# A helical minibinder against a RelE/ParE family toxin

The starting design was a 72-residue minibinder that laid two helices against its target, a RelE/ParE family toxin from a type II toxin-antitoxin system.

Target sequence: MTKKTYFNPRWDGASIPKRHWHFHRQLLIRYRIVLGPGDFSEMLHDIRHGYAKLIEMRTKKMAIYSVRIYRFDERIYVLSDGRDVFTAWPPSKRLNEKRRALRLDADD

Starting design: MSFIERGFEILDEIEEEIDEFGNELQERGEELLDEGMEEEAERLFELWASVVMRMISVVGDLMEVLMELESQ

Structure prediction before any mutation:
């Protein structure tokens, strides 16, 4: 990835709905990822169809999900209501441990 | 730096600060849960959902205004 360090709606947002600008900005800041064609749609597909792992609820409707960005072989955390994505959530040791614990339970 | 460019930079920084405050609210809510203070934790999570996310939406609206001004 180039030296881009922030999302600028002026240059980057022409083809991105306003409601997703914050997500793309946070993704760049927190993960240094800039999505390519089709990456956002794949992420939404995984969330909507149950391929993304729900880590924990934060409100009555919103939860932190773990999703994979296949182009970069990267895993990120996102805040979502199961249909749309609102922000890229900061990674942490606690979330990583919780994600791994859920995977081990499934393997049992 | 133009007025428009400075405006985008300022709004970007404001949104980041709002989001970081929201993260602090979430972490504090987690601490309260660990202390058994469930009602207090719920209030912080509700504050985050009702106020912080709304503030982020307003920042986006202002950026849209700047884009409109730039196109004139």
């Amino acid at each position: 990835m180039t030296k881009k360090t922030y999302f600028n709606p002026r240059w980057d947002g022409a083809s991105i709905p306003k409601r997703h600008w914050h997500f793309h900005r946070q993704l760049l800041i927190r993960y240094r990822i800039v999505l390519g064609p089709g990456d956002f749609s794949e992420m939404l597909h995984d969330i909507r169809h149950g391929y993304a792992k729900l880590i924990e609820m934060r409100t009555k409707k919103m939860a932190i999900y773990s999703v994979r960005i296949y182009r970069f072989d990267e895993r990120i955390y996102v805040l979502s209501d199961g249909r749309d994505v609102f922000t890229a959530w900061p990674p942490s040791k606690r979330l990583n441990e919780k994600r791994r614990a859920l995977r081990l339970d499934a393997d049992d | 730096m133009s007025f428009i460019e400075r405006g985008f930079e300022i709004l970007d920084e404001i949104e980041e600060e709002i989001d970081e405050f929201g993260n602090e609210l979430q972490e504090r809510g987690e601490e309260l849960l660990d202390e058994g203070m469930e009602e207090e934790a719920e209030r912080l999570f509700e504050l985050w959902a009702s106020v912080v996310m709304r503030m982020i939406s307003v920042v986006g609206d202002l950026m849209e205004v700047l884009m409109e001004l730039e196109s004139q």

On the binder's first helix, Glu5 formed a salt bridge with target Arg10, Asp12 and Glu15 with target Arg25, and Glu30 with target Arg58 and Arg94. The second helix set Trp48, Met53, Ile56, Met63 and Met67 against mostly nonpolar and aromatic side chains, while its Asp61 and Glu64 paired with target Lys18, and Glu70 with target Arg10. All structures and outcomes here were predicted by computer, and none was measured in a laboratory.

## 1. Tryptophan in place of Glu30

The first mutant, with tryptophan in place of Glu30, came out behind the starting design in the prediction. This first-helix glutamate had paired with target Arg58 and Arg94, despite lying near the like charge of target Glu56. The mutant could not be placed reliably, plausibly because a bulky neutral ring cannot replace those salt bridges.

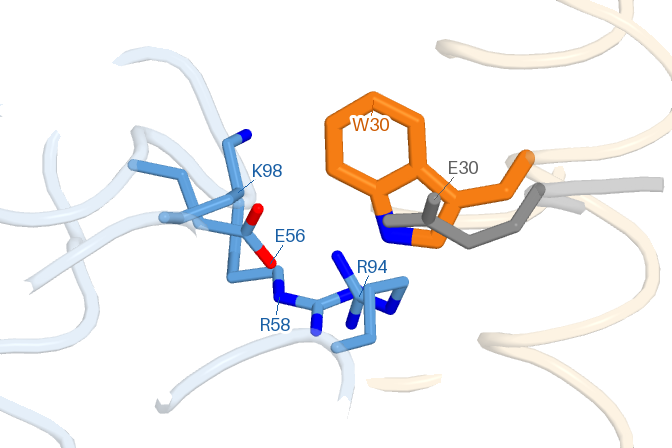
Tryptophan (orange) in place of binder Glu30 (gray), with target Glu56, Arg58, Arg94 and Lys98 in blue. Each close-up shows one of several predicted models, with close polar atoms joined by dashes; the text goes by what most predictions agree on, which may be fewer bonds.

## 2. Aspartate in place of Glu70

Aspartate in place of Glu70 also fell behind. Near the end of the second helix, the glutamate had rested against target Arg10 and formed a salt bridge with it. Aspartate kept the charge on a shorter side chain, so reach may have mattered, but the pose was too uncertain to tell.

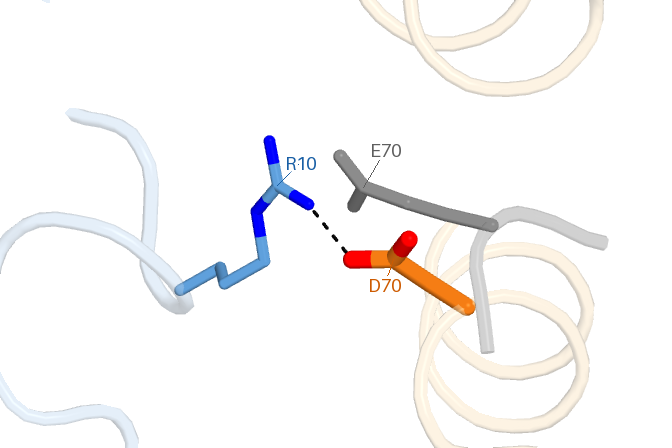
Aspartate in place of binder Glu70, with target Arg10.

## 3. Aspartate in place of Glu64

With aspartate in place of Glu64, the design trailed the start. The second-helix glutamate had lain along target Lys18 and paired with its charge. No dependable pose emerged, leaving it an inference that the shorter side chain fitted the lysine less well.

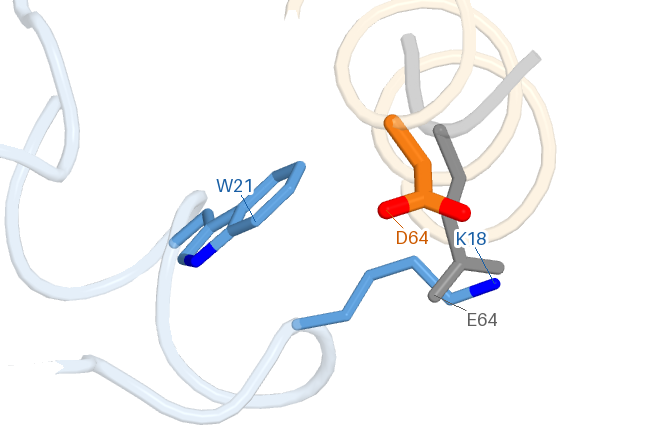
Aspartate in place of binder Glu64, with target Lys18 and Trp21.

## 4. Lysine in place of Ile56

The prediction put lysine in place of Ile56 behind the starting design. Isoleucine had given the second helix a compact nonpolar surface against target His22. A flexible, charged chain probably suited that ring poorly, though the mutant's placement was unresolved.

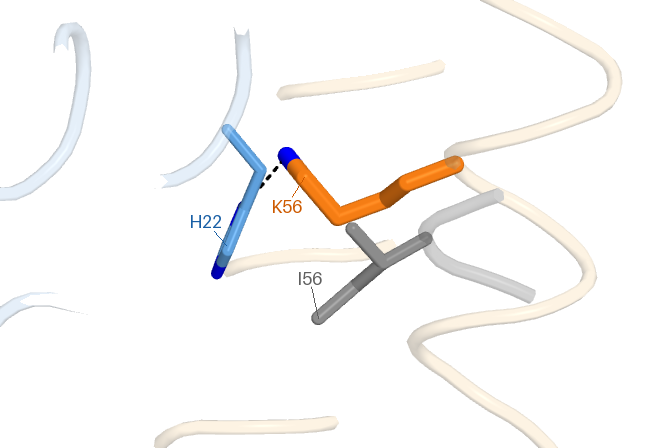
Lysine in place of binder Ile56, with target His22.

## 5. Proline in place of Glu30

Proline in place of Glu30 came out behind as well, and the start remained the best design so far. Again there was no trustworthy pose. Proline removed the charge that had met target Arg58 and Arg94, and, lacking a backbone amide hydrogen, may also have disturbed the helix.

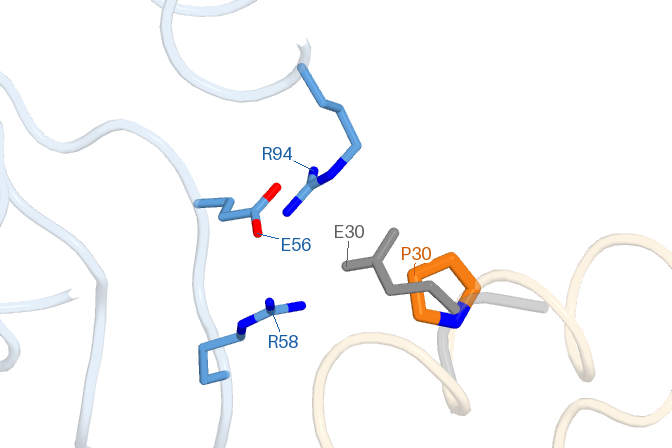
Proline in place of binder Glu30, laid onto the earlier design's pose, with target Glu56, Arg58 and Arg94.

## 6. Methionine in place of Asn23

Methionine in place of Asn23 came out far ahead in the prediction and was carried forward. The first-helix asparagine had only grazed target Arg30, whereas methionine settled against target Trp89 and Pro90. A longer, nonpolar side chain apparently made use of a hydrophobic patch that asparagine had missed. Elsewhere, binder Glu30 gained packing against target Arg58, and binder Glu70 lost its packing against target Arg10.

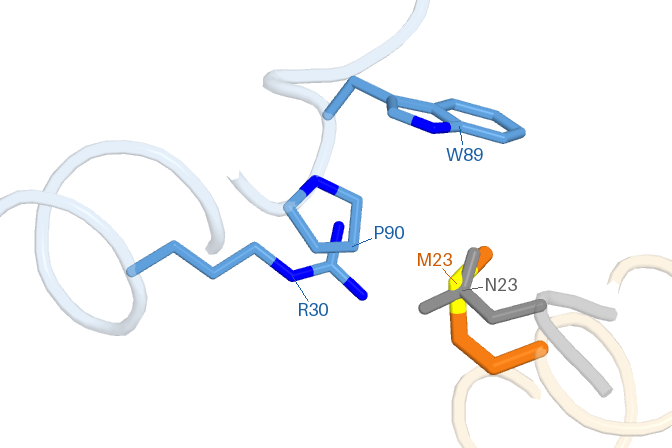
Methionine in place of binder Asn23, with target Arg30, Trp89 and Pro90.

## 7. Asparagine in place of Gly60

Asparagine in place of Gly60 finished about level with the best design so far and was not kept. On the second helix, glycine had scarcely reached target Lys18 and Trp21, and asparagine lay against both. The added contact brought no clear predicted benefit.

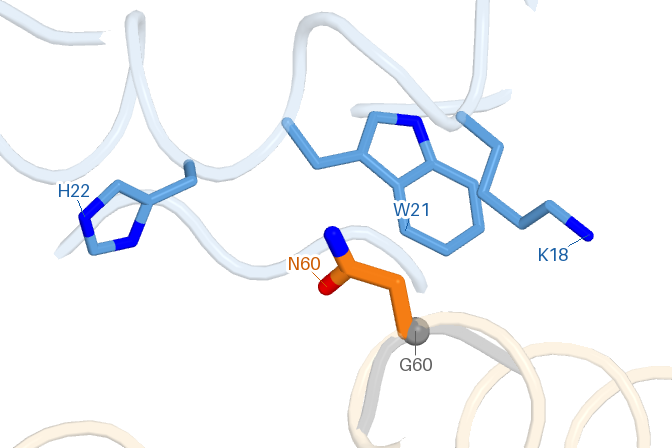
Asparagine in place of binder Gly60, with target Lys18, Trp21 and His22.

## 8. Leucine in place of Ile56

The mutant with leucine in place of Ile56 fell behind the best design so far. Both side chains rested on target His22, so the contacts did not explain the difference. The two isomers branch at different carbons, and isoleucine's shape may have fitted better.

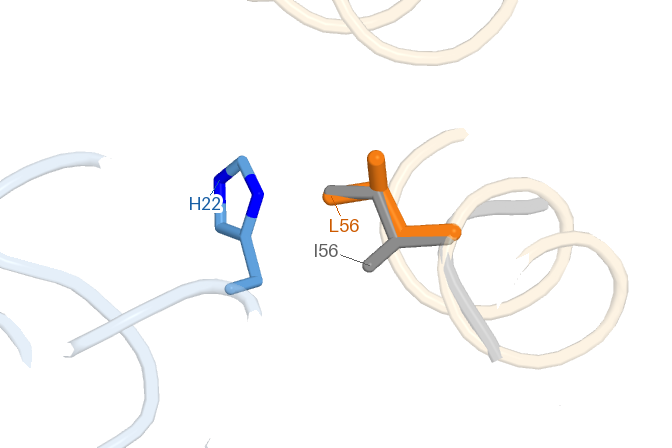
Leucine in place of binder Ile56, with target His22.

## 9. Leucine in place of Met53

Leucine in place of Met53 left the prediction about the same, and methionine stayed. On the second helix, methionine had leaned on target Phe86, while leucine met target Met62 instead. One nonpolar contact seemingly made up for the other.

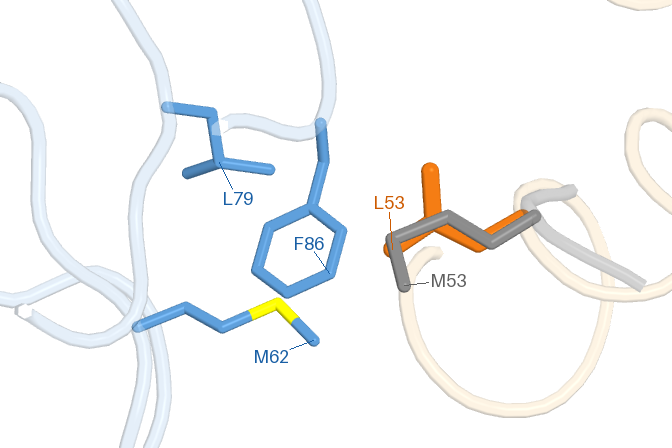
Leucine in place of binder Met53, with target Met62, Leu79 and Phe86.

## 10. Phenylalanine in place of Met67

Phenylalanine in place of Met67 came out behind. Late in the second helix, methionine had spanned target Pro9 and Trp21. Phenylalanine kept only the tryptophan contact, and binder Met63 also lost touch with the proline. The rigid ring probably followed this surface less well than a flexible chain.

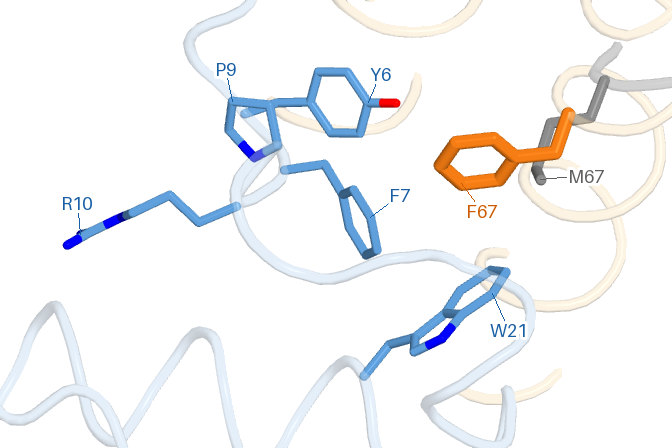
Phenylalanine in place of binder Met67, with target residues including Pro9 and Trp21.

## 11. Tyrosine in place of Trp48

With tyrosine in place of Trp48, the mutant moved ahead and became the best design so far, now carrying Met23 and Tyr48. Either aromatic residue on the second helix lay against target Leu79 and Trp89. The differences arose elsewhere: binder Met23 gained packing against target Arg30, and binder Glu30 against target Arg94, while binder Glu46 lost a hydrogen bond to the backbone of target Lys60. The smaller ring may have let the first helix sit more snugly.

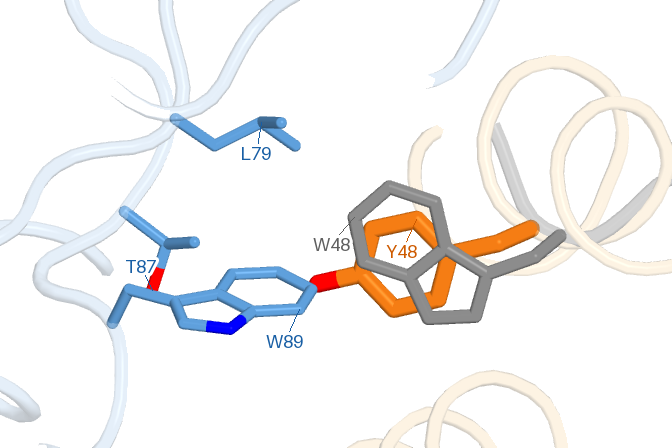
Tyrosine in place of binder Trp48, with target Leu79, Thr87 and Trp89.

## 12. Glutamine in place of Glu64

Glutamine in place of Glu64 ran about even with the new best design and was not adopted. It gave up the salt bridge to target Lys18 but still lay along that lysine, and also touched target Trp21. Since aspartate had fallen behind here, albeit in the starting design, length seemed to matter more than charge.

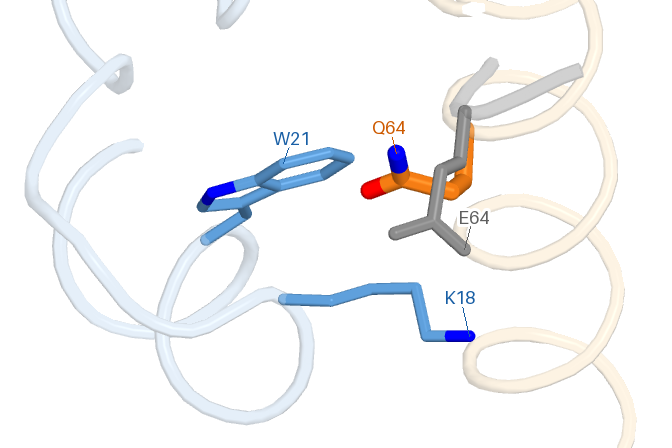
Glutamine in place of binder Glu64, with target Lys18 and Trp21.

## 13. Aspartate in place of Gly60

Aspartate in place of Gly60 came out neither clearly ahead nor behind, so glycine remained. Aspartate met target Trp21, which glycine had only brushed, and binder Glu64 gained contact with the same ring. No salt bridge formed between the new acid and target Lys18. As with asparagine, the site appeared to tolerate a small polar side chain without rewarding it.

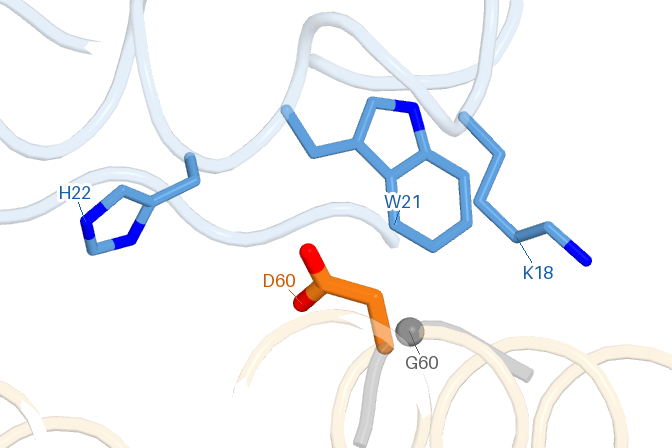
Aspartate in place of binder Gly60, with target Lys18, Trp21 and His22.

## 14. Lysine in place of Glu30

Lysine in place of Glu30 landed far behind in the prediction. Glutamate had made both packing contacts and salt bridges with target Arg58 and Arg94, but lysine found no lasting partner. Binder Met53 also lost contact with target Met62. The arginines probably repelled the positive charge, and all three replacements tried here pointed to a need for an acid.

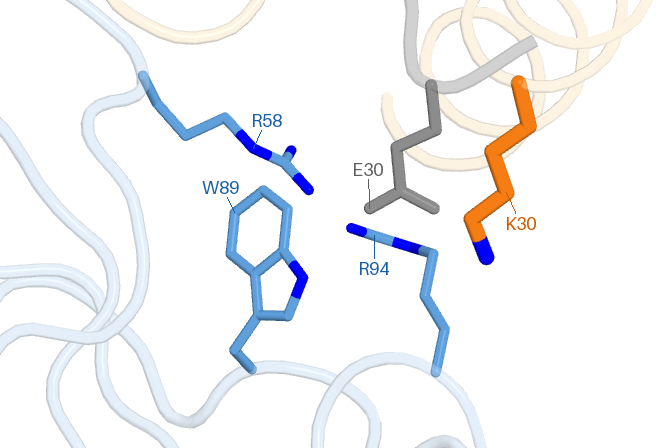
Lysine in place of binder Glu30, with target Arg58, Trp89 and Arg94.

## 15. Tyrosine in place of Ile56

Tyrosine in place of Ile56 trailed the best design so far. It still touched target His22, but binder Glu15 and Asp19 no longer packed against that histidine, perhaps crowded out by the larger ring. Isoleucine had thus fared better than a charged chain, an isomer and an aromatic.

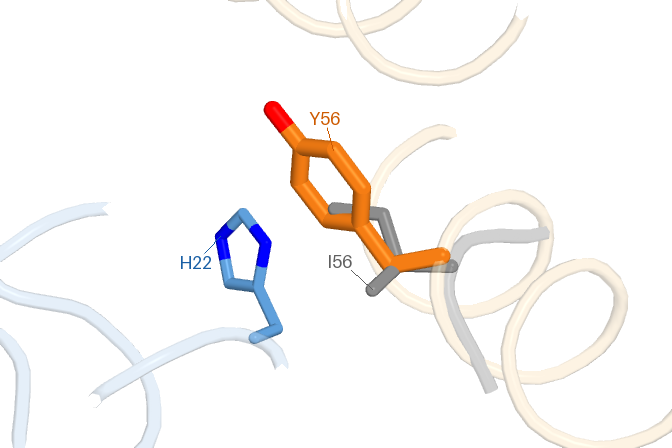
Tyrosine in place of binder Ile56, with target His22.

## 16. Methionine in place of Gln26

The prediction hardly moved with methionine in place of Gln26, and the mutation was left out. This first-helix position traded a hydrogen bond to target Arg58 for packing against it, and stayed on target Trp89. Binder Asp12 gained a hydrogen bond to target Tyr6. Binder Leu33 reached target Glu56, whose like-charged neighbor became binder Asp34 instead of Glu30. The gains and losses apparently cancelled.

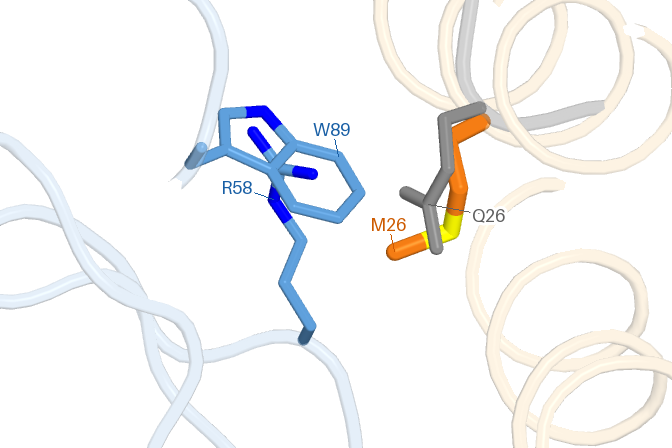
Methionine in place of binder Gln26, with target Arg58 and Trp89.

## 17. Glutamine in place of Phe45

Glutamine in place of Phe45 dropped the design far behind. The second-helix ring had lain against target Arg58, whereas glutamine merely skimmed target Thr59. Binder Glu30 lost its packing against target Arg58 and Arg94, and binder Phe8 shifted from target Arg10 to Tyr6. Aromatic faces suit arginine's flat, charged group, and this one may have held it in position for the glutamate.

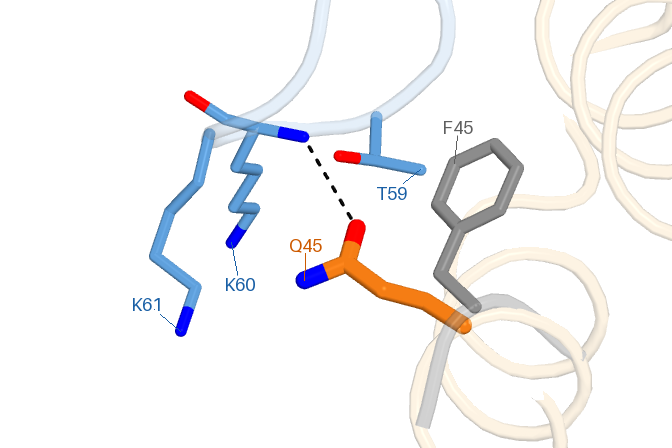
Glutamine in place of binder Phe45, with the old binder laid onto the new pose beside target Thr59, Lys60 and Lys61.

## 18. Asparagine in place of Met23

Asparagine in place of Met23, a return to the original residue, came out far behind. Packing against target Arg30, Trp89 and Pro90 gave way to a hydrogen bond with that arginine. Binder Glu15 and Asp19 lost their packing against target His22, and binder Asp12 its backbone hydrogen bond with target Arg25. New contacts, including a salt bridge from binder Asp34 to target Arg94, did not compensate, again suggesting the value of nonpolar packing at position 23.

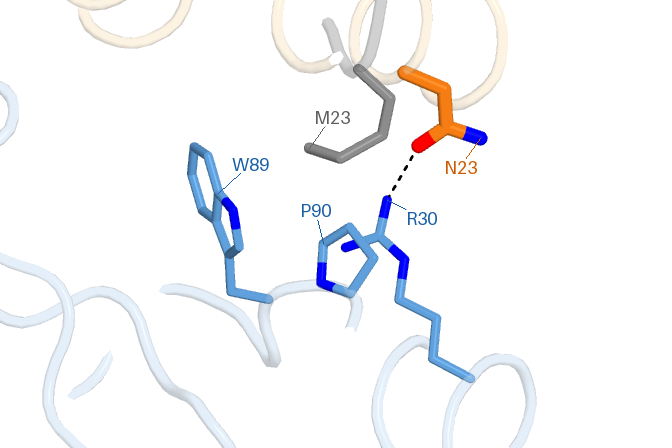
Asparagine in place of binder Met23, with target Arg30, Trp89 and Pro90.

## 19. Alanine in place of Glu15

The mutant with alanine in place of Glu15 finished far behind. The first-helix glutamate had lain against target His22 and Arg25, with a hydrogen bond to the former and a salt bridge to the latter. Alanine hardly reached the arginine, and binder Asp12 lost its own bonds to it. Binder Asp19 left the histidine and engaged target Arg25 and Gln26, without rescuing the design. The glutamate probably organized this polar network.

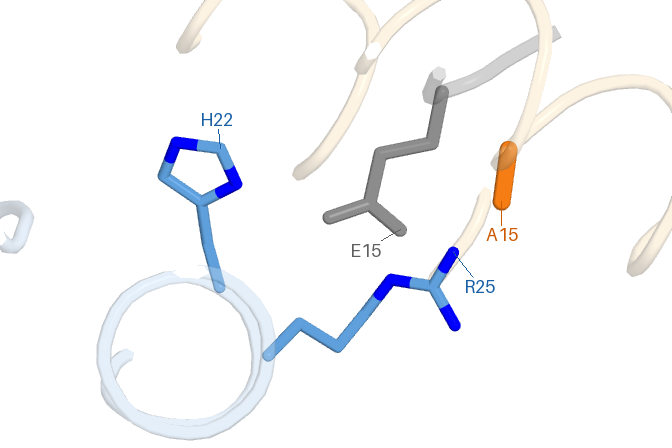
Alanine in place of binder Glu15, with target His22 and Arg25.

## The final design and what the predictions favored

The best design overall was mutant 11, with methionine in place of Asn23 and tyrosine in place of Trp48. It came out far ahead of the start, and its interface was predicted with confidence.

Final design: MSFIERGFEILDEIEEEIDEFGMELQERGEELLDEGMEEEAERLFELYASVVMRMISVVGDLMEVLMELESQ

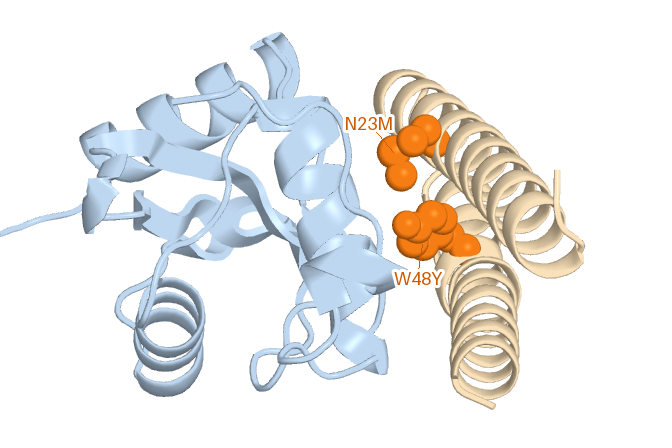
The whole final complex, with the target pale blue, the binder pale orange, and the changed binder side chains Met23 and Tyr48 as orange spheres.

The predictions favored well-placed acids supported by close nonpolar packing. Four binder positions showed the largest effects: glutamate at 15 for target His22 and Arg25, methionine at 23 for target Arg30, Trp89 and Pro90, glutamate at 30 for target Arg58 and Arg94, and phenylalanine at 45 for target Arg58.

Elsewhere on the binder, shape seemed to decide. Tyrosine was preferred to tryptophan at 48, isoleucine to every alternative tried at 56, and methionine to phenylalanine at 67. Position 64 accepted glutamate or glutamine, and positions 26, 53 and 60 tolerated the mutations tried without gaining from them.

The changes to avoid, by these predictions, were removing the acid at binder position 15 or 30, putting a polar amide at 23 or 45, shortening glutamate to aspartate at 64 or 70, and introducing a large ring at 56 or 67.